Client: The target is the protein annotated as Similar to SLOW GROWTH 1, from Actinidia rufa, possibly just one domain of it: MIRGFSKSPTPSESLSVYNYMVQFGVPVDHFTYPFVLTTCARLGEVRLGRRFHCEVVRNDFDSDLFVVNALMQFYGSCGCFRDACQVFDESPVRDVVT

The starting minibinder is: DKEKIFSLIKEVKEMKEELRKKNPGDEEVEEFIEFLKRALKKIRKAIEKIGESNEERLKRLYQRVSLLKNVIISVIRHAEKAASQ

Modelled complex:
Amino acid sequence: MIRGFSKSPTPSESLSVYNYMVQFGVPVDHFTYPFVLTTCARLGEVRLGRRFHCEVVRNDFDSDLFVVNALMQFYGSCGCFRDACQVFDESPVRDVVT
Amino acid sequence: DKEKIFSLIKEVKEMKEELRKKNPGDEEVEEFIEFLKRALKKIRKAIEKIGESNEERLKRLYQRVSLLKNVIISVIRHAEKAASQ
């Protein structure tokens, strides 16, 4: 199988990159979670995606619009509709809804 | 501008109806549809409170509706995948 780094990485490659980041203490940022959550959605890895959701909250990324969008898309793609609704309702994006 | 937000809300409503029609009797889909109705109602009320000159708040409302659209797209794809098994 040909690995093309000039193209989107495969789901298993994306998880490997994340694992290297954690193992070597590379700081995660607001682009990390959309990347790994998309991977979890493609693999059907619901449990792993829920762990990333926990990490989003622990690292205070749950107010980042890109991260919130990725969480909602992940849960929607997995059929976890209540979780997607909860992320939307709890979004701390300053908006005029509340 | 408010016109763009209302146009996007109309899109979301159409996708909501598509989802409902394709999944008759599905309790989880019906629960999601009720969430969408509630969320859209809150957004409509928020638009009524915002003056047309408040571009920043209107932009945030547009982004909020765009999030709903993205979620519906994901849910529709999930339902189509389950149906094609």

Consultant: All structures and binding effects here are computed, not measured.

Client: Are Leu67→Ile, Asn70→Gln and Val71→Asp together deleterious to binding?

Consultant: Yes, severely, by prediction. In the binder's third helix, Leu67 and Val71 rest against target Met72, and Asn70 against Gln73. The variant has no reliable placement. Burying a charge beside methionine is a plausible cause, though the mutations aren't separated.

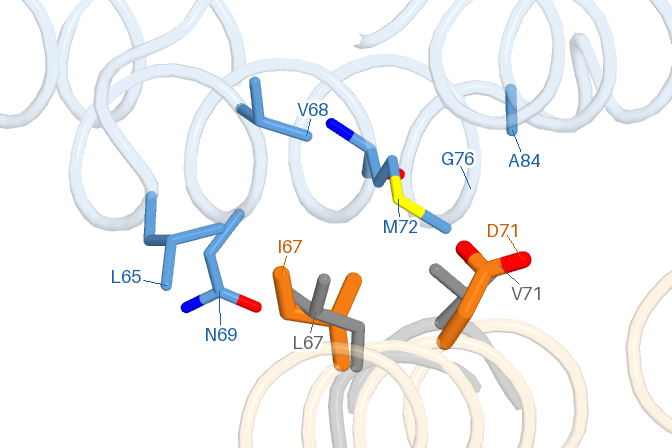
Leu67→Ile and Val71→Asp near target Asn69 and Met72, with old side chains gray, new ones orange and target residues blue. Each close-up shows one of several predicted models, with close polar atoms joined by dashes; a bond that most other predictions lack is treated as absent in the text.

Client: Suppose Phe32→Glu were introduced. What would happen to binding?

Consultant: It would probably weaken. Phe32, in the second helix, covers target Phe81 and Cys85, and with glutamate the docking becomes uncertain. A carboxylate presumably suits that greasy patch poorly.

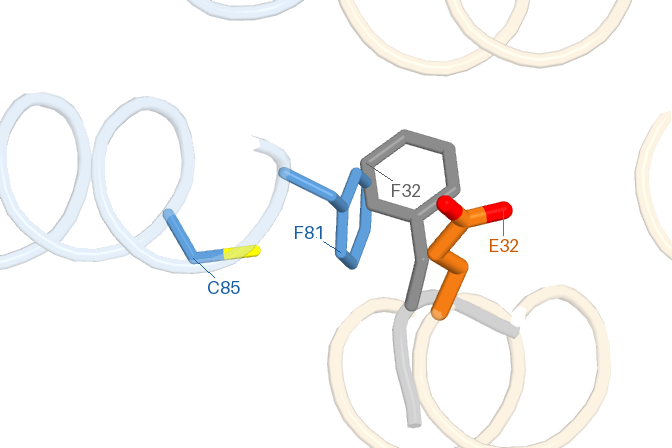
Phe32→Glu beside target Phe81 and Cys85.

Client: Is Lys21→Arg an improvement or a regression?

Consultant: Neither; it is predicted to perform on par. This first-helix position keeps its charge and makes no lasting target contact with either residue. The starting sequence remains the working design.

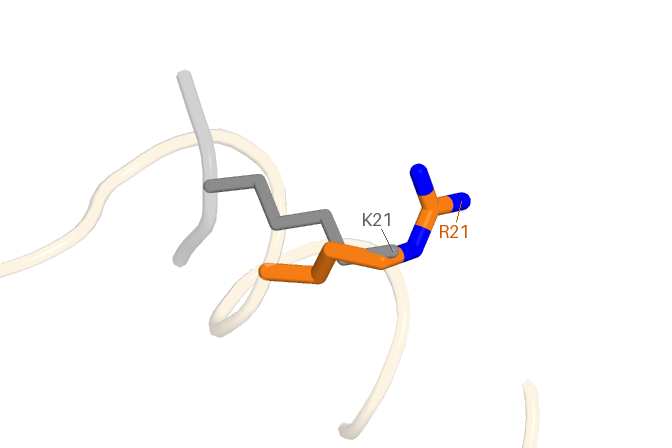
Lys21→Arg, with no target residue near enough to draw.

Client: Does Glu28→Ala harm binding?

Consultant: No, it is predicted to be neutral, and it isn't kept. Alanine touches target Phe81 just as glutamate does, so the charge seems dispensable. Elsewhere, binder Arg38 loses its salt bridge to target Asp89.

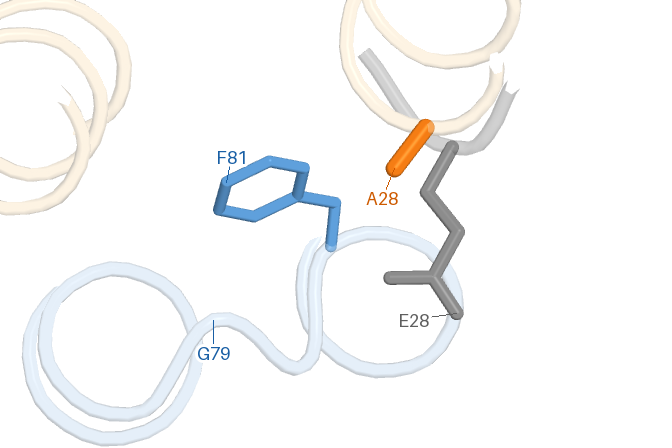
Glu28→Ala near target Gly79 and Phe81.

Client: What if Ile43→Leu, Ala46→Trp and Val71→Trp were introduced?

Consultant: Binding would probably weaken. Ile43 lies off the interface, but Ala46 meets target Val96 and Val71 meets Met72. No convincing complex emerges, perhaps because tryptophans crowd sites that held small side chains.

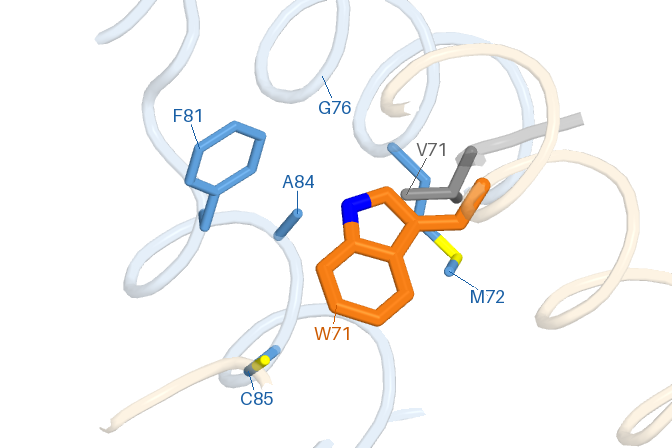
Val71→Trp among target Met72, Gly76, Phe81 and Cys85.

Client: Is Phe32→Arg with Ala46→Leu and Asn70→His a step forward or back?

Consultant: A large predicted step back. The original residues touch target Phe81 and Cys85, Val96, and Gln73 respectively, and the variant finds no settled position. Charge at binder position 32 is again suspect, but shares the blame.

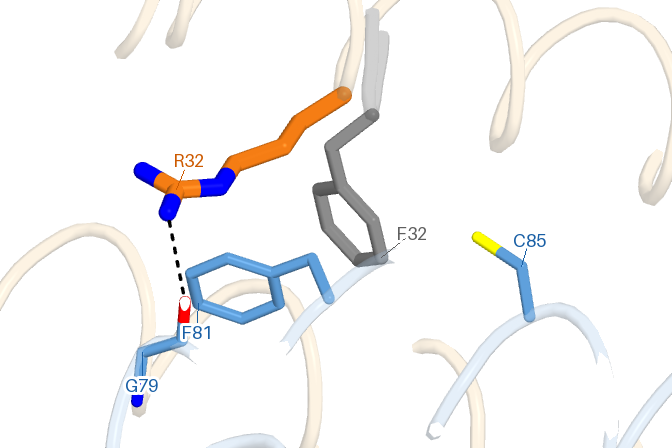
Phe32→Arg beside target Phe81 and Cys85.

Client: Is Arg38→Lys deleterious?

Consultant: No, it is predicted to be highly advantageous, and this becomes the working design. Arginine, in the second helix, forms a salt bridge with target Asp89, whereas lysine holds no steady contact. Binder Leu67 gains target Val68, while binder Arg64 loses a hydrogen bond to Ser91. These shifts don't explain so large a gain.

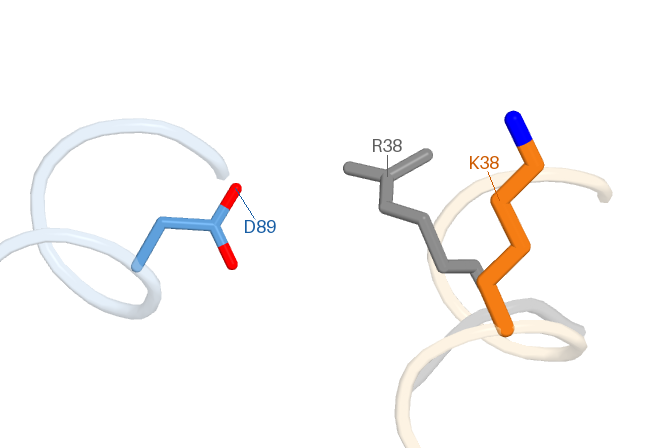
Arg38→Lys near target Asp89.

Client: Suppose Ala39→Tyr were added. What then?

Consultant: Binding would probably weaken sharply. Alanine sits against target Phe88. Tyrosine keeps that contact and hydrogen-bonds to Asp89, but binder Gln63 and Leu67 lose touch with target Leu65 and Val68. The bulky ring may lever the third helix out of place.

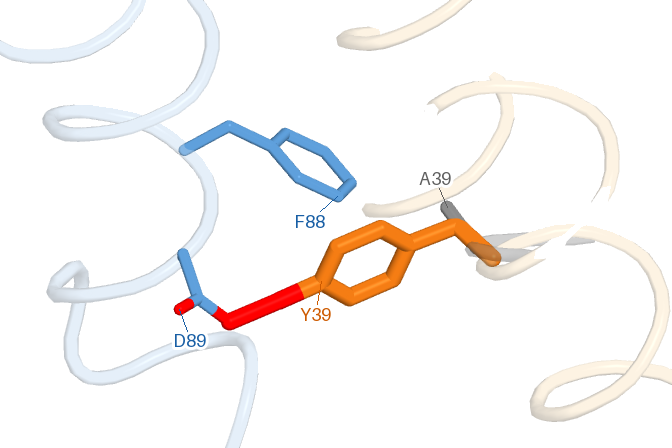
Ala39→Tyr beside target Phe88 and Asp89.

Client: Do Glu28→Ser, Phe35→Val and Ser74→Arg make an improvement or a regression?

Consultant: A major predicted regression, with no dependable binding geometry. Beyond Glu28's contact with target Phe81, the variant gives up Phe35's ring over Cys85 and Phe88, and puts a long side chain where Ser74 nestles against Gln73 and Gly76. Either change could be costly.

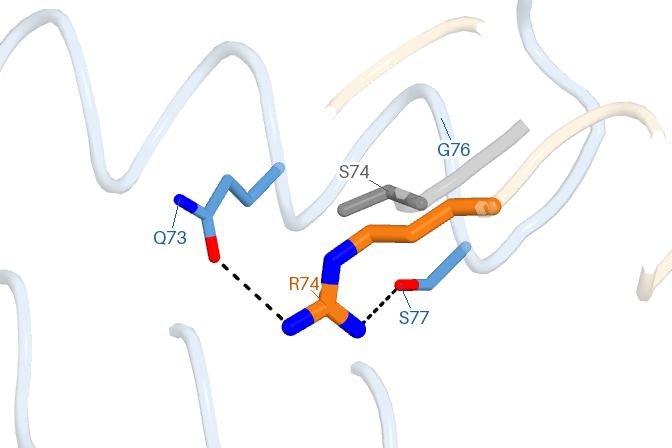
Ser74→Arg near target Gln73, Gly76 and Ser77.

Client: Does Ala39→Met hurt binding?

Consultant: Yes, badly, in the prediction. Alanine's contact with target Phe88 gives way to an unresolved complex. Since both flexible methionine and rigid tyrosine fare poorly, space here seems tight.

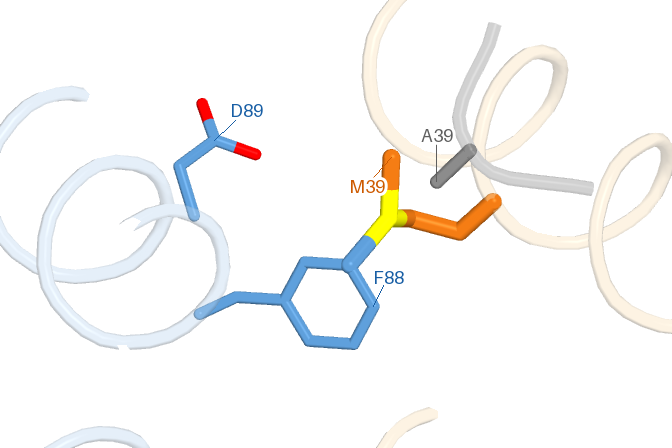
Ala39→Met beside target Phe88 and Asp89.

Client: What would Glu28→Arg, Glu31→Arg and Gln63→Arg do?

Consultant: They would probably weaken binding. Arg28 retains target Phe81 and adds a hydrogen bond to the Gly79 backbone, and Arg63 still touches Leu65. But Glu31's salt bridge to target Arg82 becomes a meeting of two positive charges, the likeliest culprit.

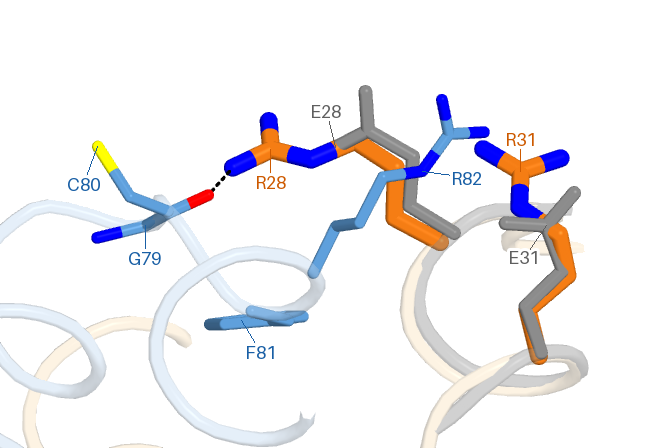
Glu28→Arg and Glu31→Arg near target Gly79, Phe81 and Arg82.

Client: Is Lys42→Leu with Arg60→Gly and Leu61→Gln better or worse than the working design?

Consultant: Far worse, by prediction, and its placement is doubtful. Lys42 has no regular partner, Arg60 grazes target Val96, and Leu61 leans on it. Glycine may loosen the third helix, while glutamine gives up a nonpolar contact.

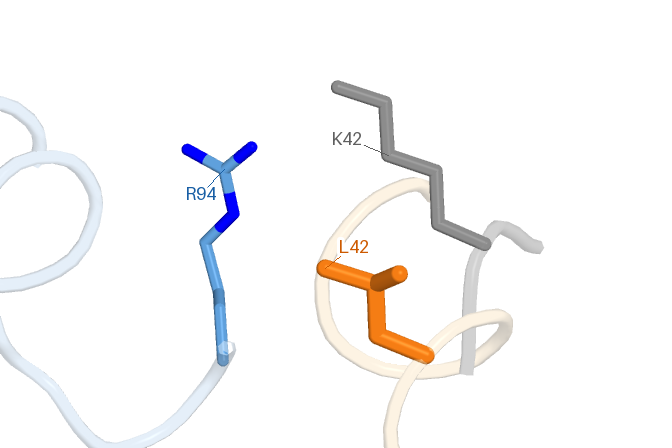
Lys42→Leu near target Arg94.

Client: Are Ile47→Ala, Val71→Ala and Ser74→Ala deleterious?

Consultant: No, they are predicted to be advantageous, and all three join the working design. Position 47 stays off the interface, Ala71 still touches target Met72, and Ala74 still touches Gln73 and Gly76. Small, helix-favoring residues may allow a closer fit, though no single mutation can take the credit.

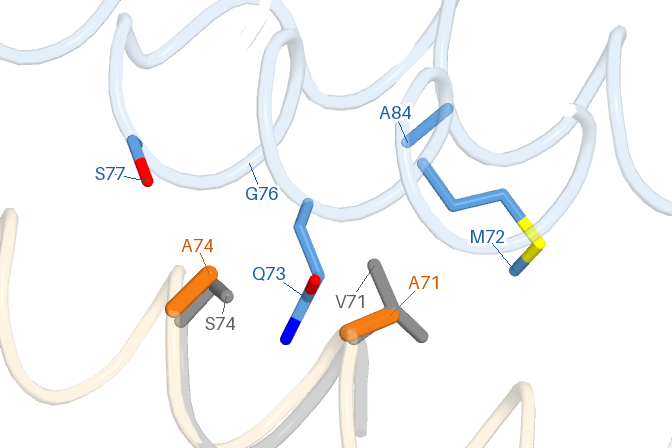
Val71→Ala and Ser74→Ala facing target Met72, Gln73 and Gly76.

Client: Suppose Lys42→Trp, Arg64→His and Leu68→Val came next. How would binding respond?

Consultant: It would probably fall steeply, and no clear docking remains. Lys42 only brushes target Val97, but Arg64 and Leu68 both press on Phe88, with Arg64 also hydrogen-bonding to its backbone. Shortening both may leave that ring poorly covered.

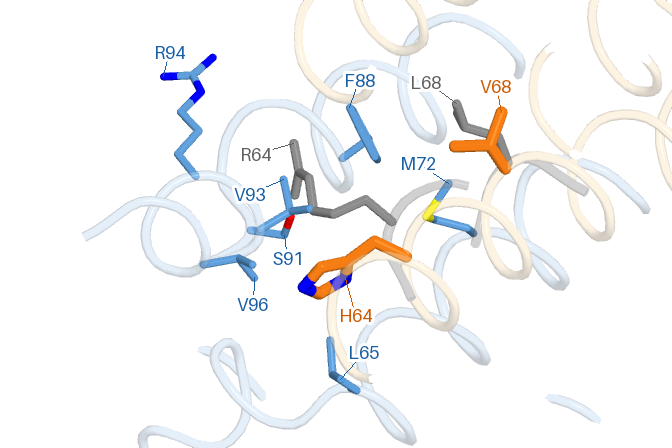
Arg64→His and Leu68→Val around target Phe88, with Met72 and Arg94.

Client: Is Phe32→Leu with Arg57→Leu and Leu68→Thr an improvement or a regression?

Consultant: A steep predicted regression, without a trustworthy complex. Arg57 scarcely reaches target Val96. The other two mutations shrink the side chains covering Phe81, Cys85 and Phe88, which probably matters more.

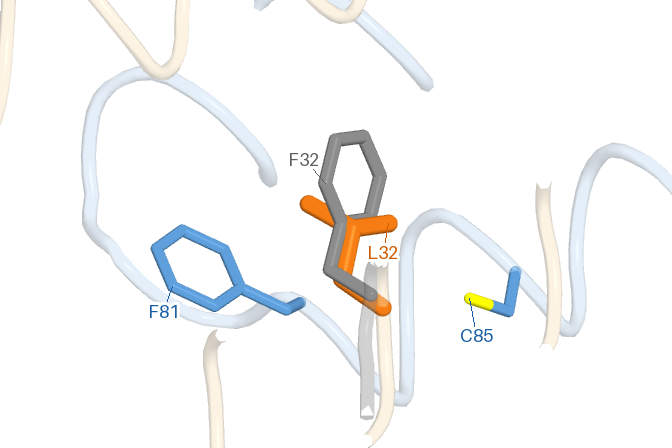
Phe32→Leu beside target Phe81 and Cys85.

Client: Are Phe32→Arg and Ala74→Val harmful together?

Consultant: Yes, very, according to the prediction, which cannot place the binder with certainty. The ring against target Phe81 and Cys85 is gone again, and branched valine may crowd Gln73 and Gly76, where alanine fits.

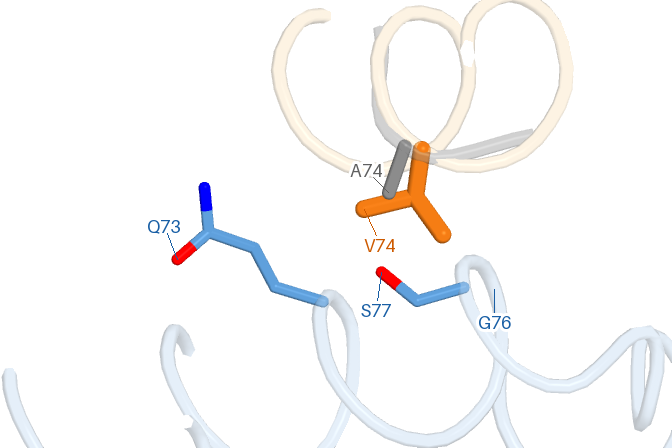
Ala74→Val, overlaid on the earlier design's pose, near target Gln73, Gly76 and Ser77.

Client: What would happen with Phe35→Trp and Gln63→Asp?

Consultant: Binding would likely improve, and both enter the working design. Tryptophan keeps phenylalanine's contacts with target Cys85 and Phe88 and adds a hydrogen bond to Asp89, which its ring NH can donate. Binder Ala39 loses contact with Phe88, and Asp63 touches Leu65 as glutamine does. Tryptophan is the likelier contributor, but it isn't tested alone.

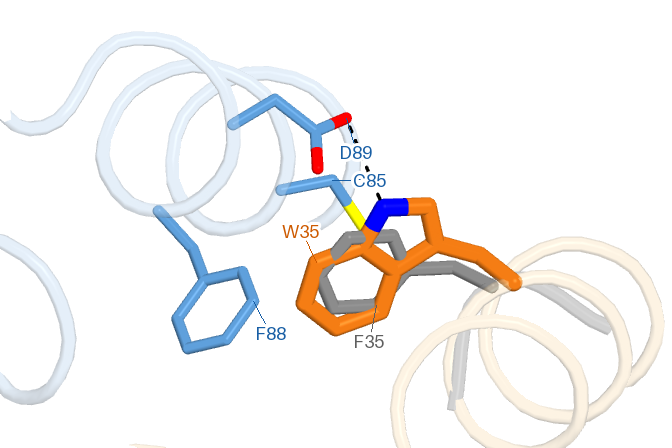
Phe35→Trp against target Cys85, Phe88 and Asp89.

Client: Do Arg64→Gln, Asn70→Thr and Val75→Leu amount to a gain or a loss?

Consultant: Neither; predicted binding is on par, so they aren't kept. Gln64 still touches target Phe88 but lacks arginine's hydrogen bonds to its backbone and to Ser91. Thr70 preserves a hydrogen bond to Asn69 and adds Met72, while Leu75 extends from Phe81 to Gly76 and Gly79. Gains and losses may cancel.

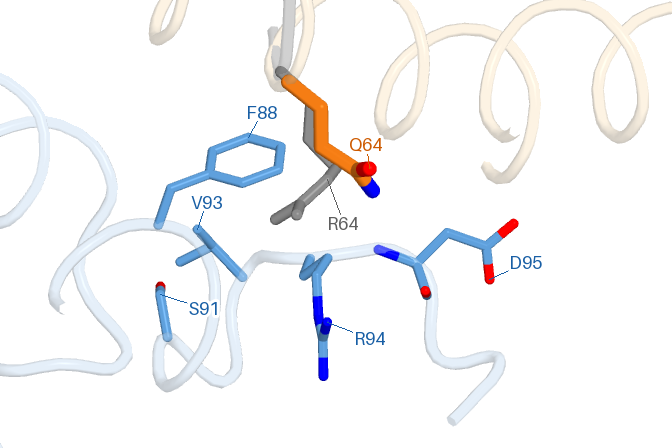
Arg64→Gln near target Phe88, Ser91 and Arg94.

Client: Are Phe32→Leu, Leu67→Met and Leu68→Gln deleterious?

Consultant: Yes, strongly, by prediction, and the binding arrangement is undetermined. Leu67 spans target Leu65, Val68, Asn69, Met72 and Phe88, Leu68 adjoins Phe88, and Phe32 covers Phe81 and Cys85. Altering all three probably disrupts the nonpolar core.

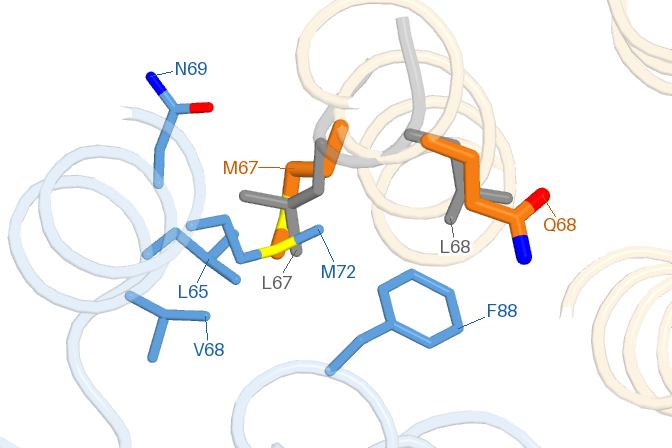
Leu67→Met and Leu68→Gln among target Leu65, Val68, Met72 and Phe88.

Client: Which design is best overall?

Consultant: The one carrying Phe35→Trp, Arg38→Lys, Ile47→Ala, Gln63→Asp, Val71→Ala and Ser74→Ala. It has a confidently modelled interface and is predicted to bind far better than the start: DKEKIFSLIKEVKEMKEELRKKNPGDEEVEEFIEWLKKALKKIRKAAEKIGESNEERLKRLYDRVSLLKNAIIAVIRHAEKAASQ

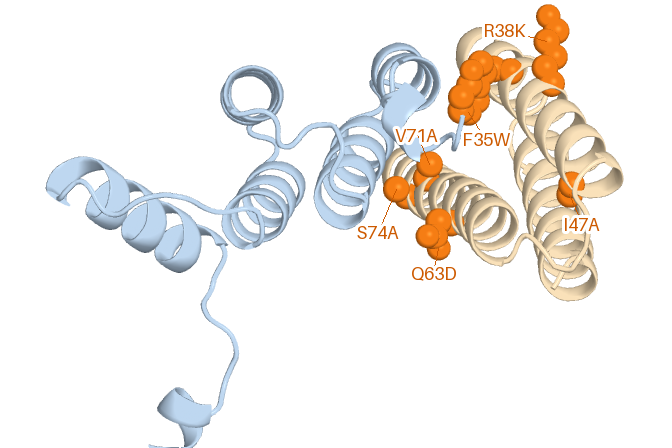
The final complex, with the target pale blue, the binder pale orange and the side chains that differ from the start as orange spheres.

Client: What does this target want from a binder?

Consultant: The predictions favor nonpolar cover for target Met72, Phe81, Cys85 and Phe88, supplied by the binder's second and third helices. That means phenylalanine at binder position 32, a large aromatic at 35, preferably tryptophan reaching target Asp89, and leucines at 67 and 68. They favor alanine at 39, 71 and 74, glutamate at 31 opposite target Arg82, and lysine over arginine at 38. Binder Arg64, Asn70 and His78 add hydrogen bonds, though the first two appear replaceable.

They disfavor charge in the nonpolar core, bulk at the alanine sites and a positive residue facing target Arg82. Much of this rests on combined mutations, with positions 32, 38 and 39 best supported. An extra hydrogen bond is not expected to pay if its side chain doesn't fit.